Nanobody variants against a Ruminococcus GNAT family acetyltransferase

This site on a GNAT family acetyltransferase from Ruminococcus poses a mixed chemical problem. A short helix displays aromatic rings beside a glutamate, while a nearby loop carries basic side chains. A binder has to cover nonpolar surface without depriving charges and backbone groups of their partners. All structures and binding effects here are computed, and none has been tested by experiment.

Target: MRKNPASEVYDIPQYTYFEFGNTFTGSYGKLSYKIIPGENFTVQIWHSRLCSELADIEEEQTYPMTEDGFHEMLRWLETKAPTGK

Starting nanobody: DVQLVESGGGLVQPGGSLRLSCAASGFTFSSYPMGWFRQAPGKEREFIGAISYSTGYAYYAVSEKGRFTISRDNSKNTLYLQMNSLRPEDTAVYYCAALSGGFDPEYETYDIAYWGQGTLVTVSS

Folding the sequences together gives this model.
Amino acid sequence: MRKNPASEVYDIPQYTYFEFGNTFTGSYGKLSYKIIPGENFTVQIWHSRLCSELADIEEEQTYPMTEDGFHEMLRWLETKAPTGK
Amino acid sequence: DVQLVESGGGLVQPGGSLRLSCAASGFTFSSYPMGWFRQAPGKEREFIGAISYSTGYAYYAVSEKGRFTISRDNSKNTLYLQMNSLRPEDTAVYYCAALSGGFDPEYETYDIAYWGQGTLVTVSS
Repeated sequence: MRKNPASEVYDIPQYTYFEFGNTFTGSYGKLSYKIIPGENFTVQIWHSRLCSELADIEEEQTYPMTEDGFHEMLRWLETKAPTGK
Repeated sequence: DVQLVESGGGLVQPGGSLRLSCAASGFTFSSYPMGWFRQAPGKEREFIGAISYSTGYAYYAVSEKGRFTISRDNSKNTLYLQMNSLRPEDTAVYYCAALSGGFDPEYETYDIAYWGQGTLVTVSS
């Protein structure tokens, strides 16, 4: 678990991690996600433990590569978290 | 062929300044975070700092923060290290590197895609 996660729900690094060009893959319950920096952020989600290269990507969204866009992306991703019911 | 070629090394007196350049070719420079490293005689290679591919943000691990400045010019495929107030203990071979997998500033973790050839900096009176 990260010392200072950027999300209340997910163990996601801060914006500067992505500013260095890092991709990040994580999960929350059965939800898997991948965050890809670039000209824009690309975020992908799917429901299996397969890596993104093997999984059928269920949704993909893009957001501006800015700190505001990053937080917008996180808010969207938080709406996808399993409810636990 | 990927190449990273450092230049600007040489002999400089204590208290002096030196600007190192790292010329990149054979890959898309603007898509890689870049780092500077050094290796003093008889010591392990030491991380100095890294700079993001998108501009602006540079991370420094060296305790002499404020003496070294990392910059890049993506239009010239060139990475720079400005070193001021040099000391004899800064004597080392300086290497640039392109970072694969990126750089995690929280933990100072990195992987190296490409290493440069190195340039010698000698700080002596």

Numbering is sequential along each chain, not an antibody scheme. At the start, binder residues from all three complementarity-determining regions (CDRs) surround target Phe20, and CDR3 also reaches target Arg2. Each variant is made from, and compared with, the incumbent, the best design so far.

Pro33Asn+Tyr107Asn+Ile112Leu changes a CDR1 proline lying against target Phe20, a CDR3 tyrosine against target Arg2, and a CDR3 isoleucine with no lasting contact. The variant is a keeper, predicted to bind better, and becomes the incumbent. Asn33 still touches Phe20 and hydrogen-bonds to its backbone, while binder Ser54 gains a bond to the backbone of target Glu19. Arg2 loses its contact with position 107 and its salt bridge to binder Asp104. The new bonds may outweigh the losses, but no substitution can take sole credit.

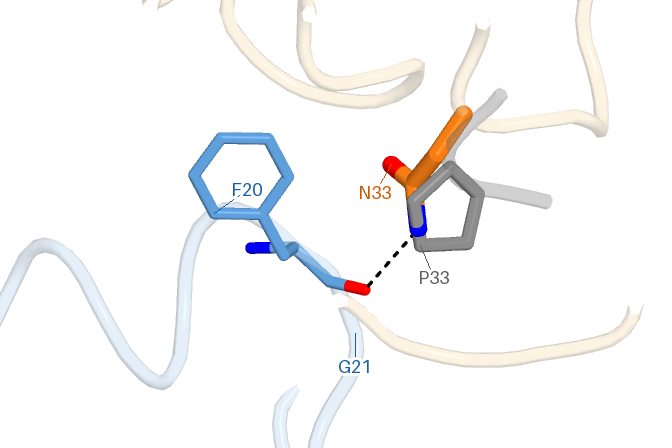
Pro33Asn near target Phe20 and Gly21, with the old side chain gray, the new one orange and target residues blue. Throughout, dashed lines are the polar contacts of just the one model drawn; some don't hold up in repeat predictions, and the text doesn't count them.

Phe103Leu alters a CDR3 residue that touches target Phe20 and bonds through its backbone to target Asn22. Versus the incumbent, it is probably an equally good binder, and Phe103 stays. Leucine keeps both contacts, suggesting that an aromatic ring is unnecessary here.

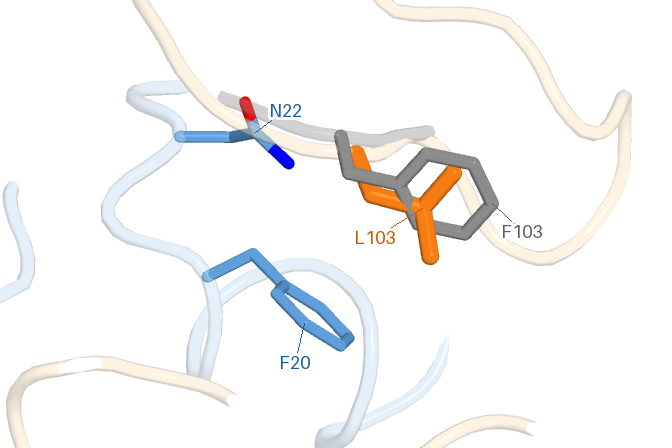
Phe103Leu beside target Phe20 and Asn22.

Pro105Gly+Glu106Gln replaces the CDR3 proline resting on target Tyr17 and Phe20 and the glutamate paired with target Arg2. This variant is expected to be a far weaker binder. It has no reliable pose, so losses of loop rigidity and charge pairing are only plausible causes.

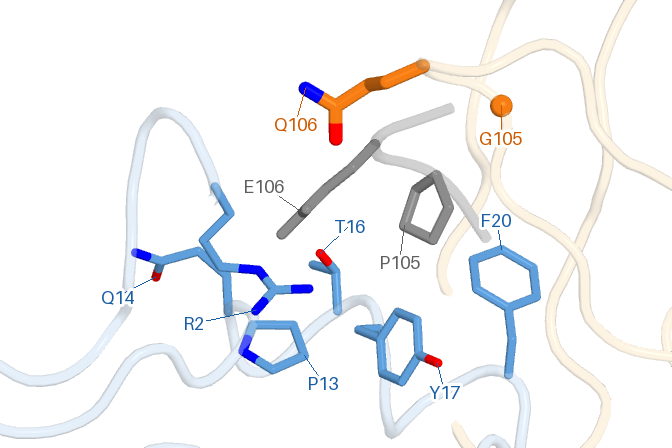
Pro105Gly+Glu106Gln laid onto the earlier pose, near target Arg2, Tyr17 and Phe20.

Glu106Gln alone neutralizes that partner of target Arg2. Upon this substitution, the complex is predicted to form less readily. The salt bridge becomes a hydrogen bond, so the charge appears to matter. The smaller loss suggests that Pro105Gly added to the previous one.

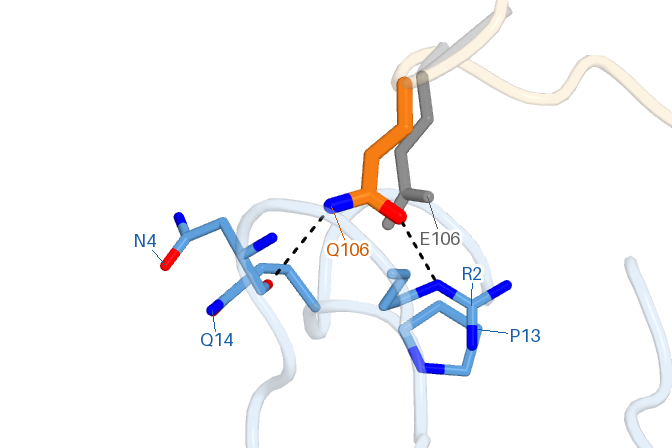
Glu106Gln near target Arg2 and Asn4.

Gly101Phe puts a ring on a CDR3 residue that only grazes target Phe20. The variant is dropped, with worse modeled binding. Phe101 finds no lasting contact, so the loop may give up glycine's backbone freedom for nothing.

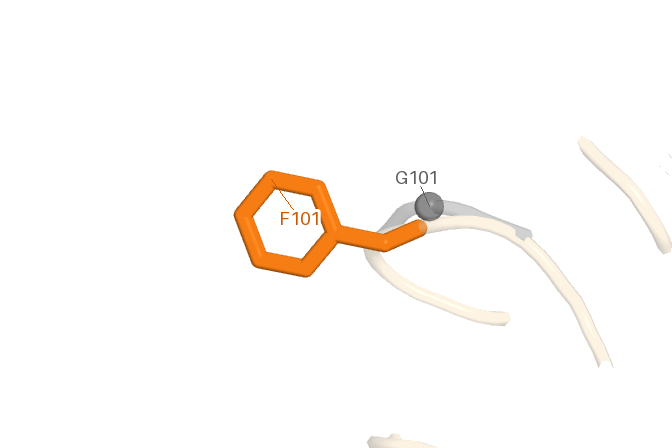
Gly101Phe, with no target residue close enough to draw.

Asn33Tyr+Tyr53Glu changes the asparagine bonded to the backbone of target Phe20 and a CDR2 tyrosine covering target Gly21. Versus the incumbent, this is probably a much weaker binder. No dependable pose emerges. Crowding at position 33 or lost aromatic packing at 53 could be responsible.

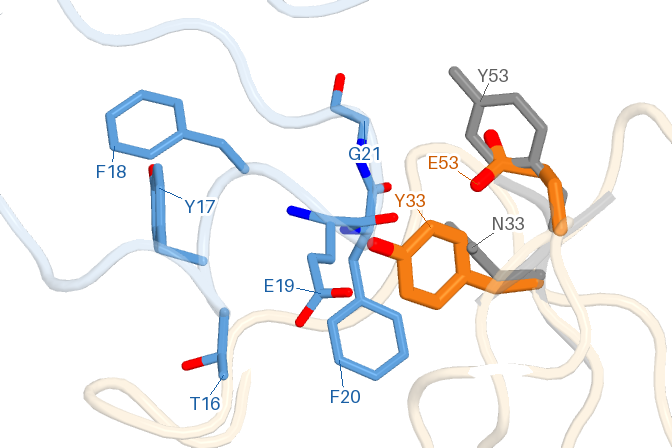
Asn33Tyr+Tyr53Glu laid onto the earlier pose, near target Glu19, Phe20 and Gly21.

Asn33Tyr+Tyr59Ile alters two neighbors of target Phe20, the second in CDR2. The variant is predicted to be a far weaker binder, and its placement is uncertain. Asn33Tyr is common to both pairs, which casts suspicion on its bulk without isolating it.

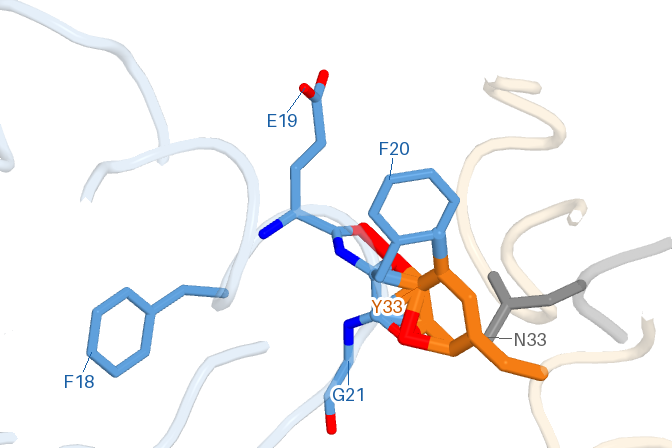
Asn33Tyr near target Glu19, Phe20 and Gly21.

Tyr53Asp+Tyr59Ala replaces the CDR2 rings that meet target Gly21 and Phe20, respectively. With these changes, the complex is expected to form much less readily. Ala59 still touches Phe20, but Asp53 has no steady partner, and binder Ser52 and Ser54 lose contacts with target Glu19. One or both rings may help seat CDR2.

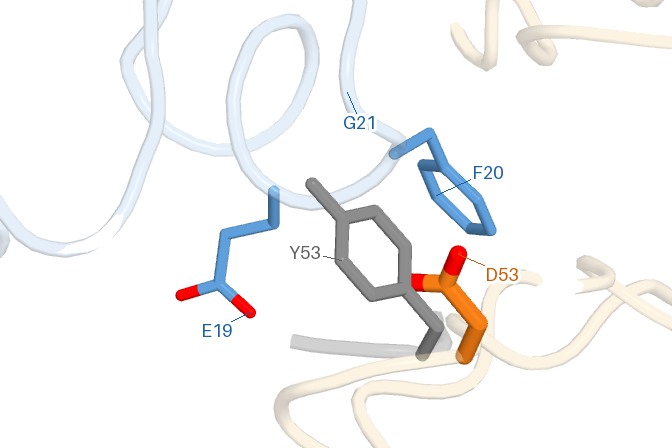
Tyr53Asp near target Glu19, Phe20 and Gly21.

Ala50Glu+Ser52Arg+Gly102Asp adds charges around target Phe20. In CDR2, Ala50 grazes it, while Ser52 lies against it and target Glu19. In CDR3, Gly102 brushes it and target Asn22. The variant is dropped, with far worse predicted binding. No pose is trustworthy, but larger, charged side chains plausibly fit poorly around a nonpolar ring.

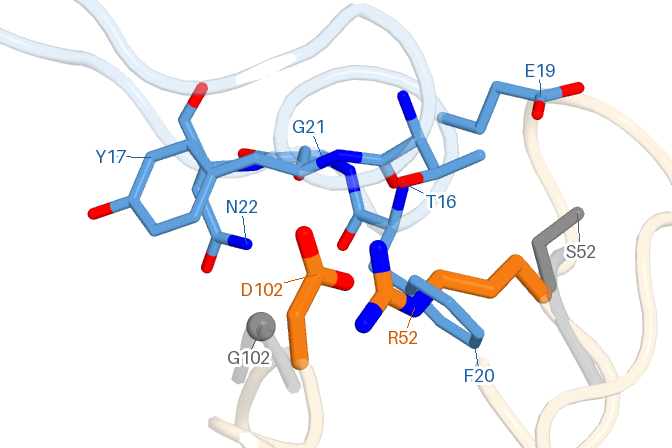
Ser52Arg+Gly102Asp laid onto the earlier pose, near target Glu19, Phe20 and Asn22.

Phe103Lys+Asp104Gly changes CDR3 residues that touch target Phe20 and Tyr17, respectively. Against the incumbent, it is probably the weaker binder by far. The bound geometry is unresolved. Since leucine is tolerated at 103, lysine's charge may be the trouble, though Gly104 could also loosen the loop.

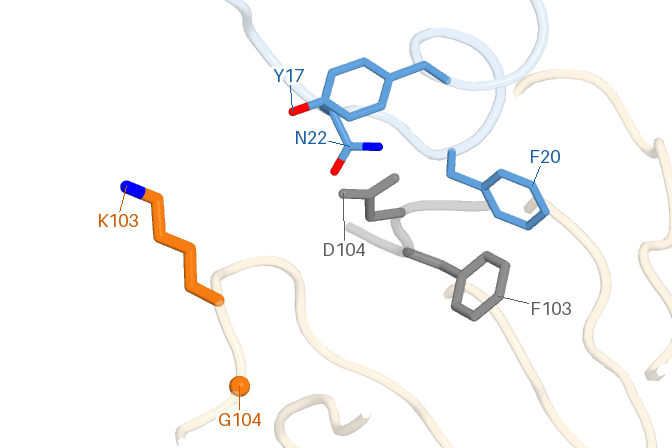
Phe103Lys+Asp104Gly laid onto the earlier pose, near target Tyr17, Phe20 and Asn22.

Tyr53Phe+Gly101Arg+Glu106Asp alters the ring on target Gly21, the glycine near target Phe20 and the acid paired with target Arg2. This variant is computed to be a weaker binder. Phe53 and Asp106 preserve their contacts, while Arg101 makes no stable one. The result with Gly101Phe points to position 101, although the other substitutions may contribute.

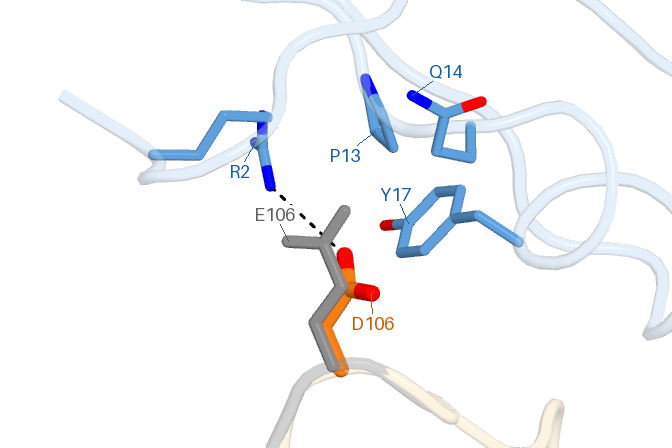
Glu106Asp near target Arg2 and Tyr17.

Gly101Glu places an acid at the position skimming target Phe20. Upon this change, the modeled complex forms less readily. Glu101 only brushes target Asn22. Aromatic, basic and acidic replacements all accompany losses, suggesting a preference for glycine itself.

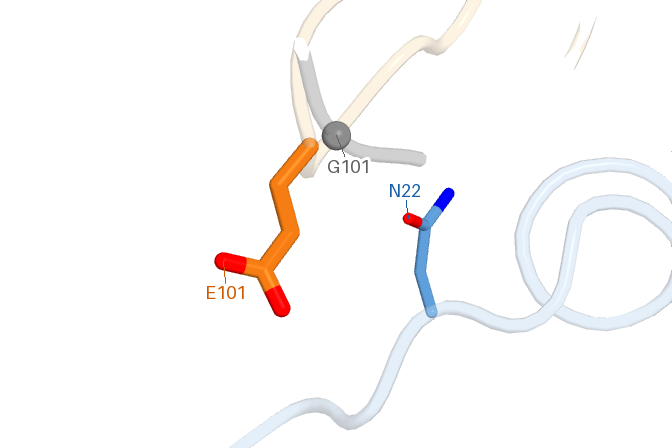
Gly101Glu near target Asn22, with the old binder laid onto the new pose.

Gly102Ala adds a methyl group where CDR3 lightly meets target Phe20 and Asn22. The variant is dropped, as it is predicted to bind worse. Ala102 grazes target Tyr17 and Asn22, and CDR2 contacts with target Glu19 rearrange. These contacts do not clearly explain the loss.

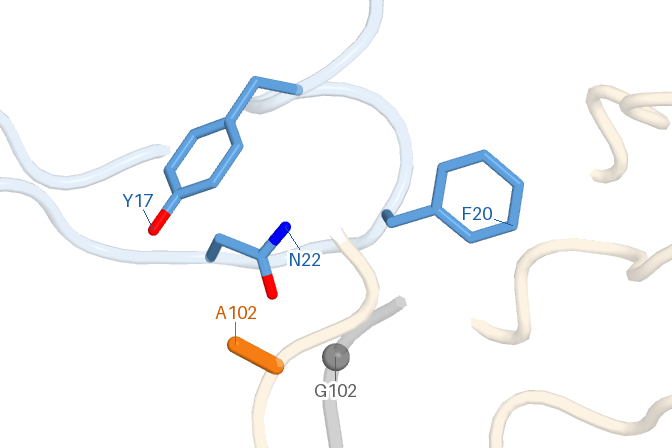
Gly102Ala near target Tyr17, Phe20 and Asn22.

Asn107Tyr returns the starting residue to a CDR3 position that now has no steady contact. Versus the incumbent, it is probably the stronger binder, and it is carried forward. Tyr107 lies against target Arg2 and Lys3 and bonds to the backbone of target Met1, while binder Asp104 regains its salt bridge. The ring may help organize this end of the interface, and the first variant apparently improves despite losing it.

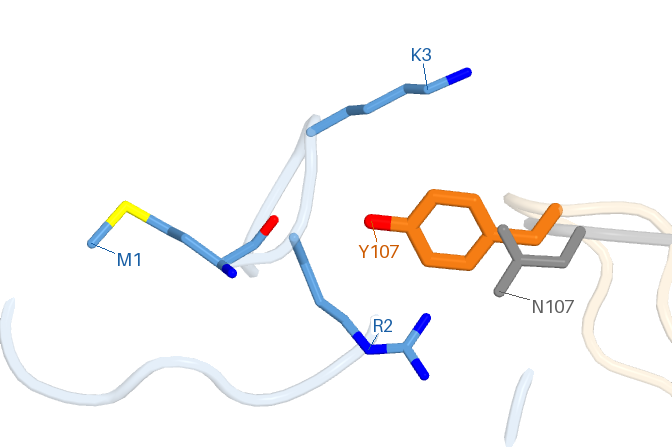
Asn107Tyr beside target Met1, Arg2 and Lys3.

Pro105Val replaces the proline now touching target Thr16, Tyr17 and Phe20. This variant is expected to be a far weaker binder, and it yields no reliable pose. Valine is also nonpolar and similar in size, so proline's ring shape or backbone constraint is probably what counts.

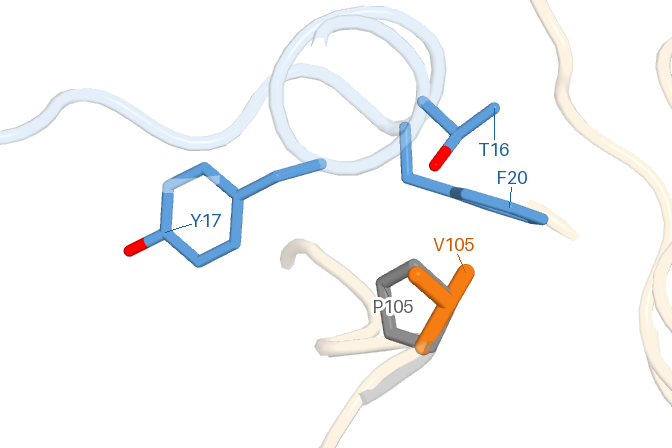
Pro105Val near target Thr16, Tyr17 and Phe20.

Ala50Met+Ser54Leu changes two CDR2 residues, one touching target Phe20 and one bonded to the backbone of target Glu19. With both, the complex is predicted to form more readily, and this becomes the incumbent. Met50 stays against Phe20, while Leu54 trades the hydrogen bond for packing with target Pro37, Gly38 and Met65. Added nonpolar burial is a likely reason, though neither substitution is isolated.

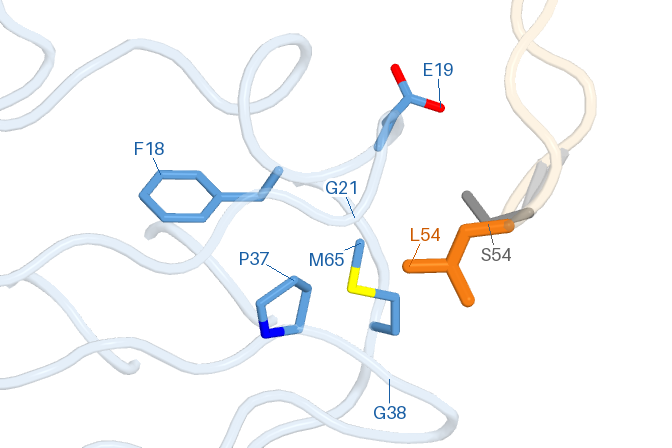
Ser54Leu near target Pro37, Gly38 and Met65.

Met50Ala+Tyr57Arg+Glu108Asp changes the methionine on target Phe20, a CDR2 tyrosine spanning target Thr16, Glu19 and Phe20, and a CDR3 glutamate without lasting contact. The variant is dropped, with far worse computed binding. Arg57 gains a salt bridge to Glu19 but leaves Phe20, which the smaller Ala50 still touches, and Asp108 finds no partner. Thinner coverage of Phe20 may outweigh the new charge pair.

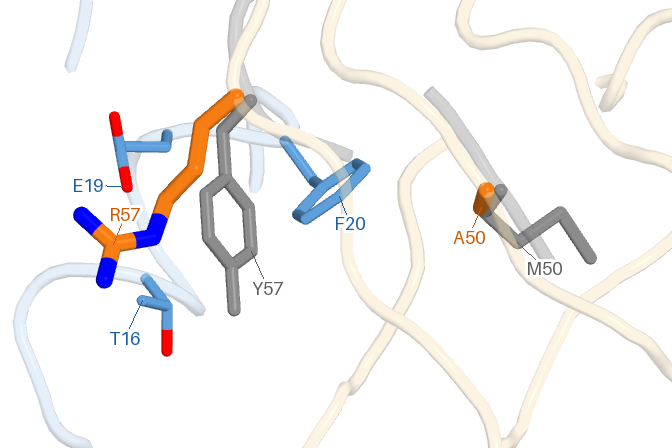
Met50Ala+Tyr57Arg near target Thr16, Glu19 and Phe20.

The best design overall carries Pro33Asn+Ala50Met+Ser54Leu+Ile112Leu. It is predicted to bind far better than the start, and its interface is modeled with confidence.

Final nanobody: DVQLVESGGGLVQPGGSLRLSCAASGFTFSSYNMGWFRQAPGKEREFIGMISYLTGYAYYAVSEKGRFTISRDNSKNTLYLQMNSLRPEDTAVYYCAALSGGFDPEYETYDLAYWGQGTLVTVSS

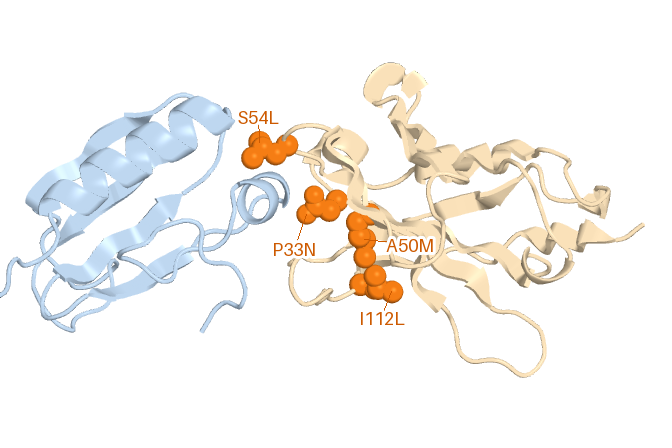
The final complex, with the target pale blue, the binder pale orange and side chains that differ from the start as orange spheres.

The predictions favor an uncharged enclosure for target Phe20, built from binder Asn33, Met50, Ser52, Tyr57, Tyr59 and phenylalanine or leucine at 103, with Asn33 and Ser52 also bonding to target backbone. Alongside it, they favor a ring at 53 over target Gly21, leucine at 54 against target Pro37 and Met65, and proline at 105 on the helix. The target's N-terminus is best met by binder Asp104 and Glu106, paired with Arg2, and by Tyr107, bonded to the backbone. The predictions disfavor side chains at binder Gly101 and Gly102, replacing Pro105 and neutralizing Glu106. On evidence from combined substitutions only, they also disfavor bulk at 33, acids at 53 and new charges around target Phe20.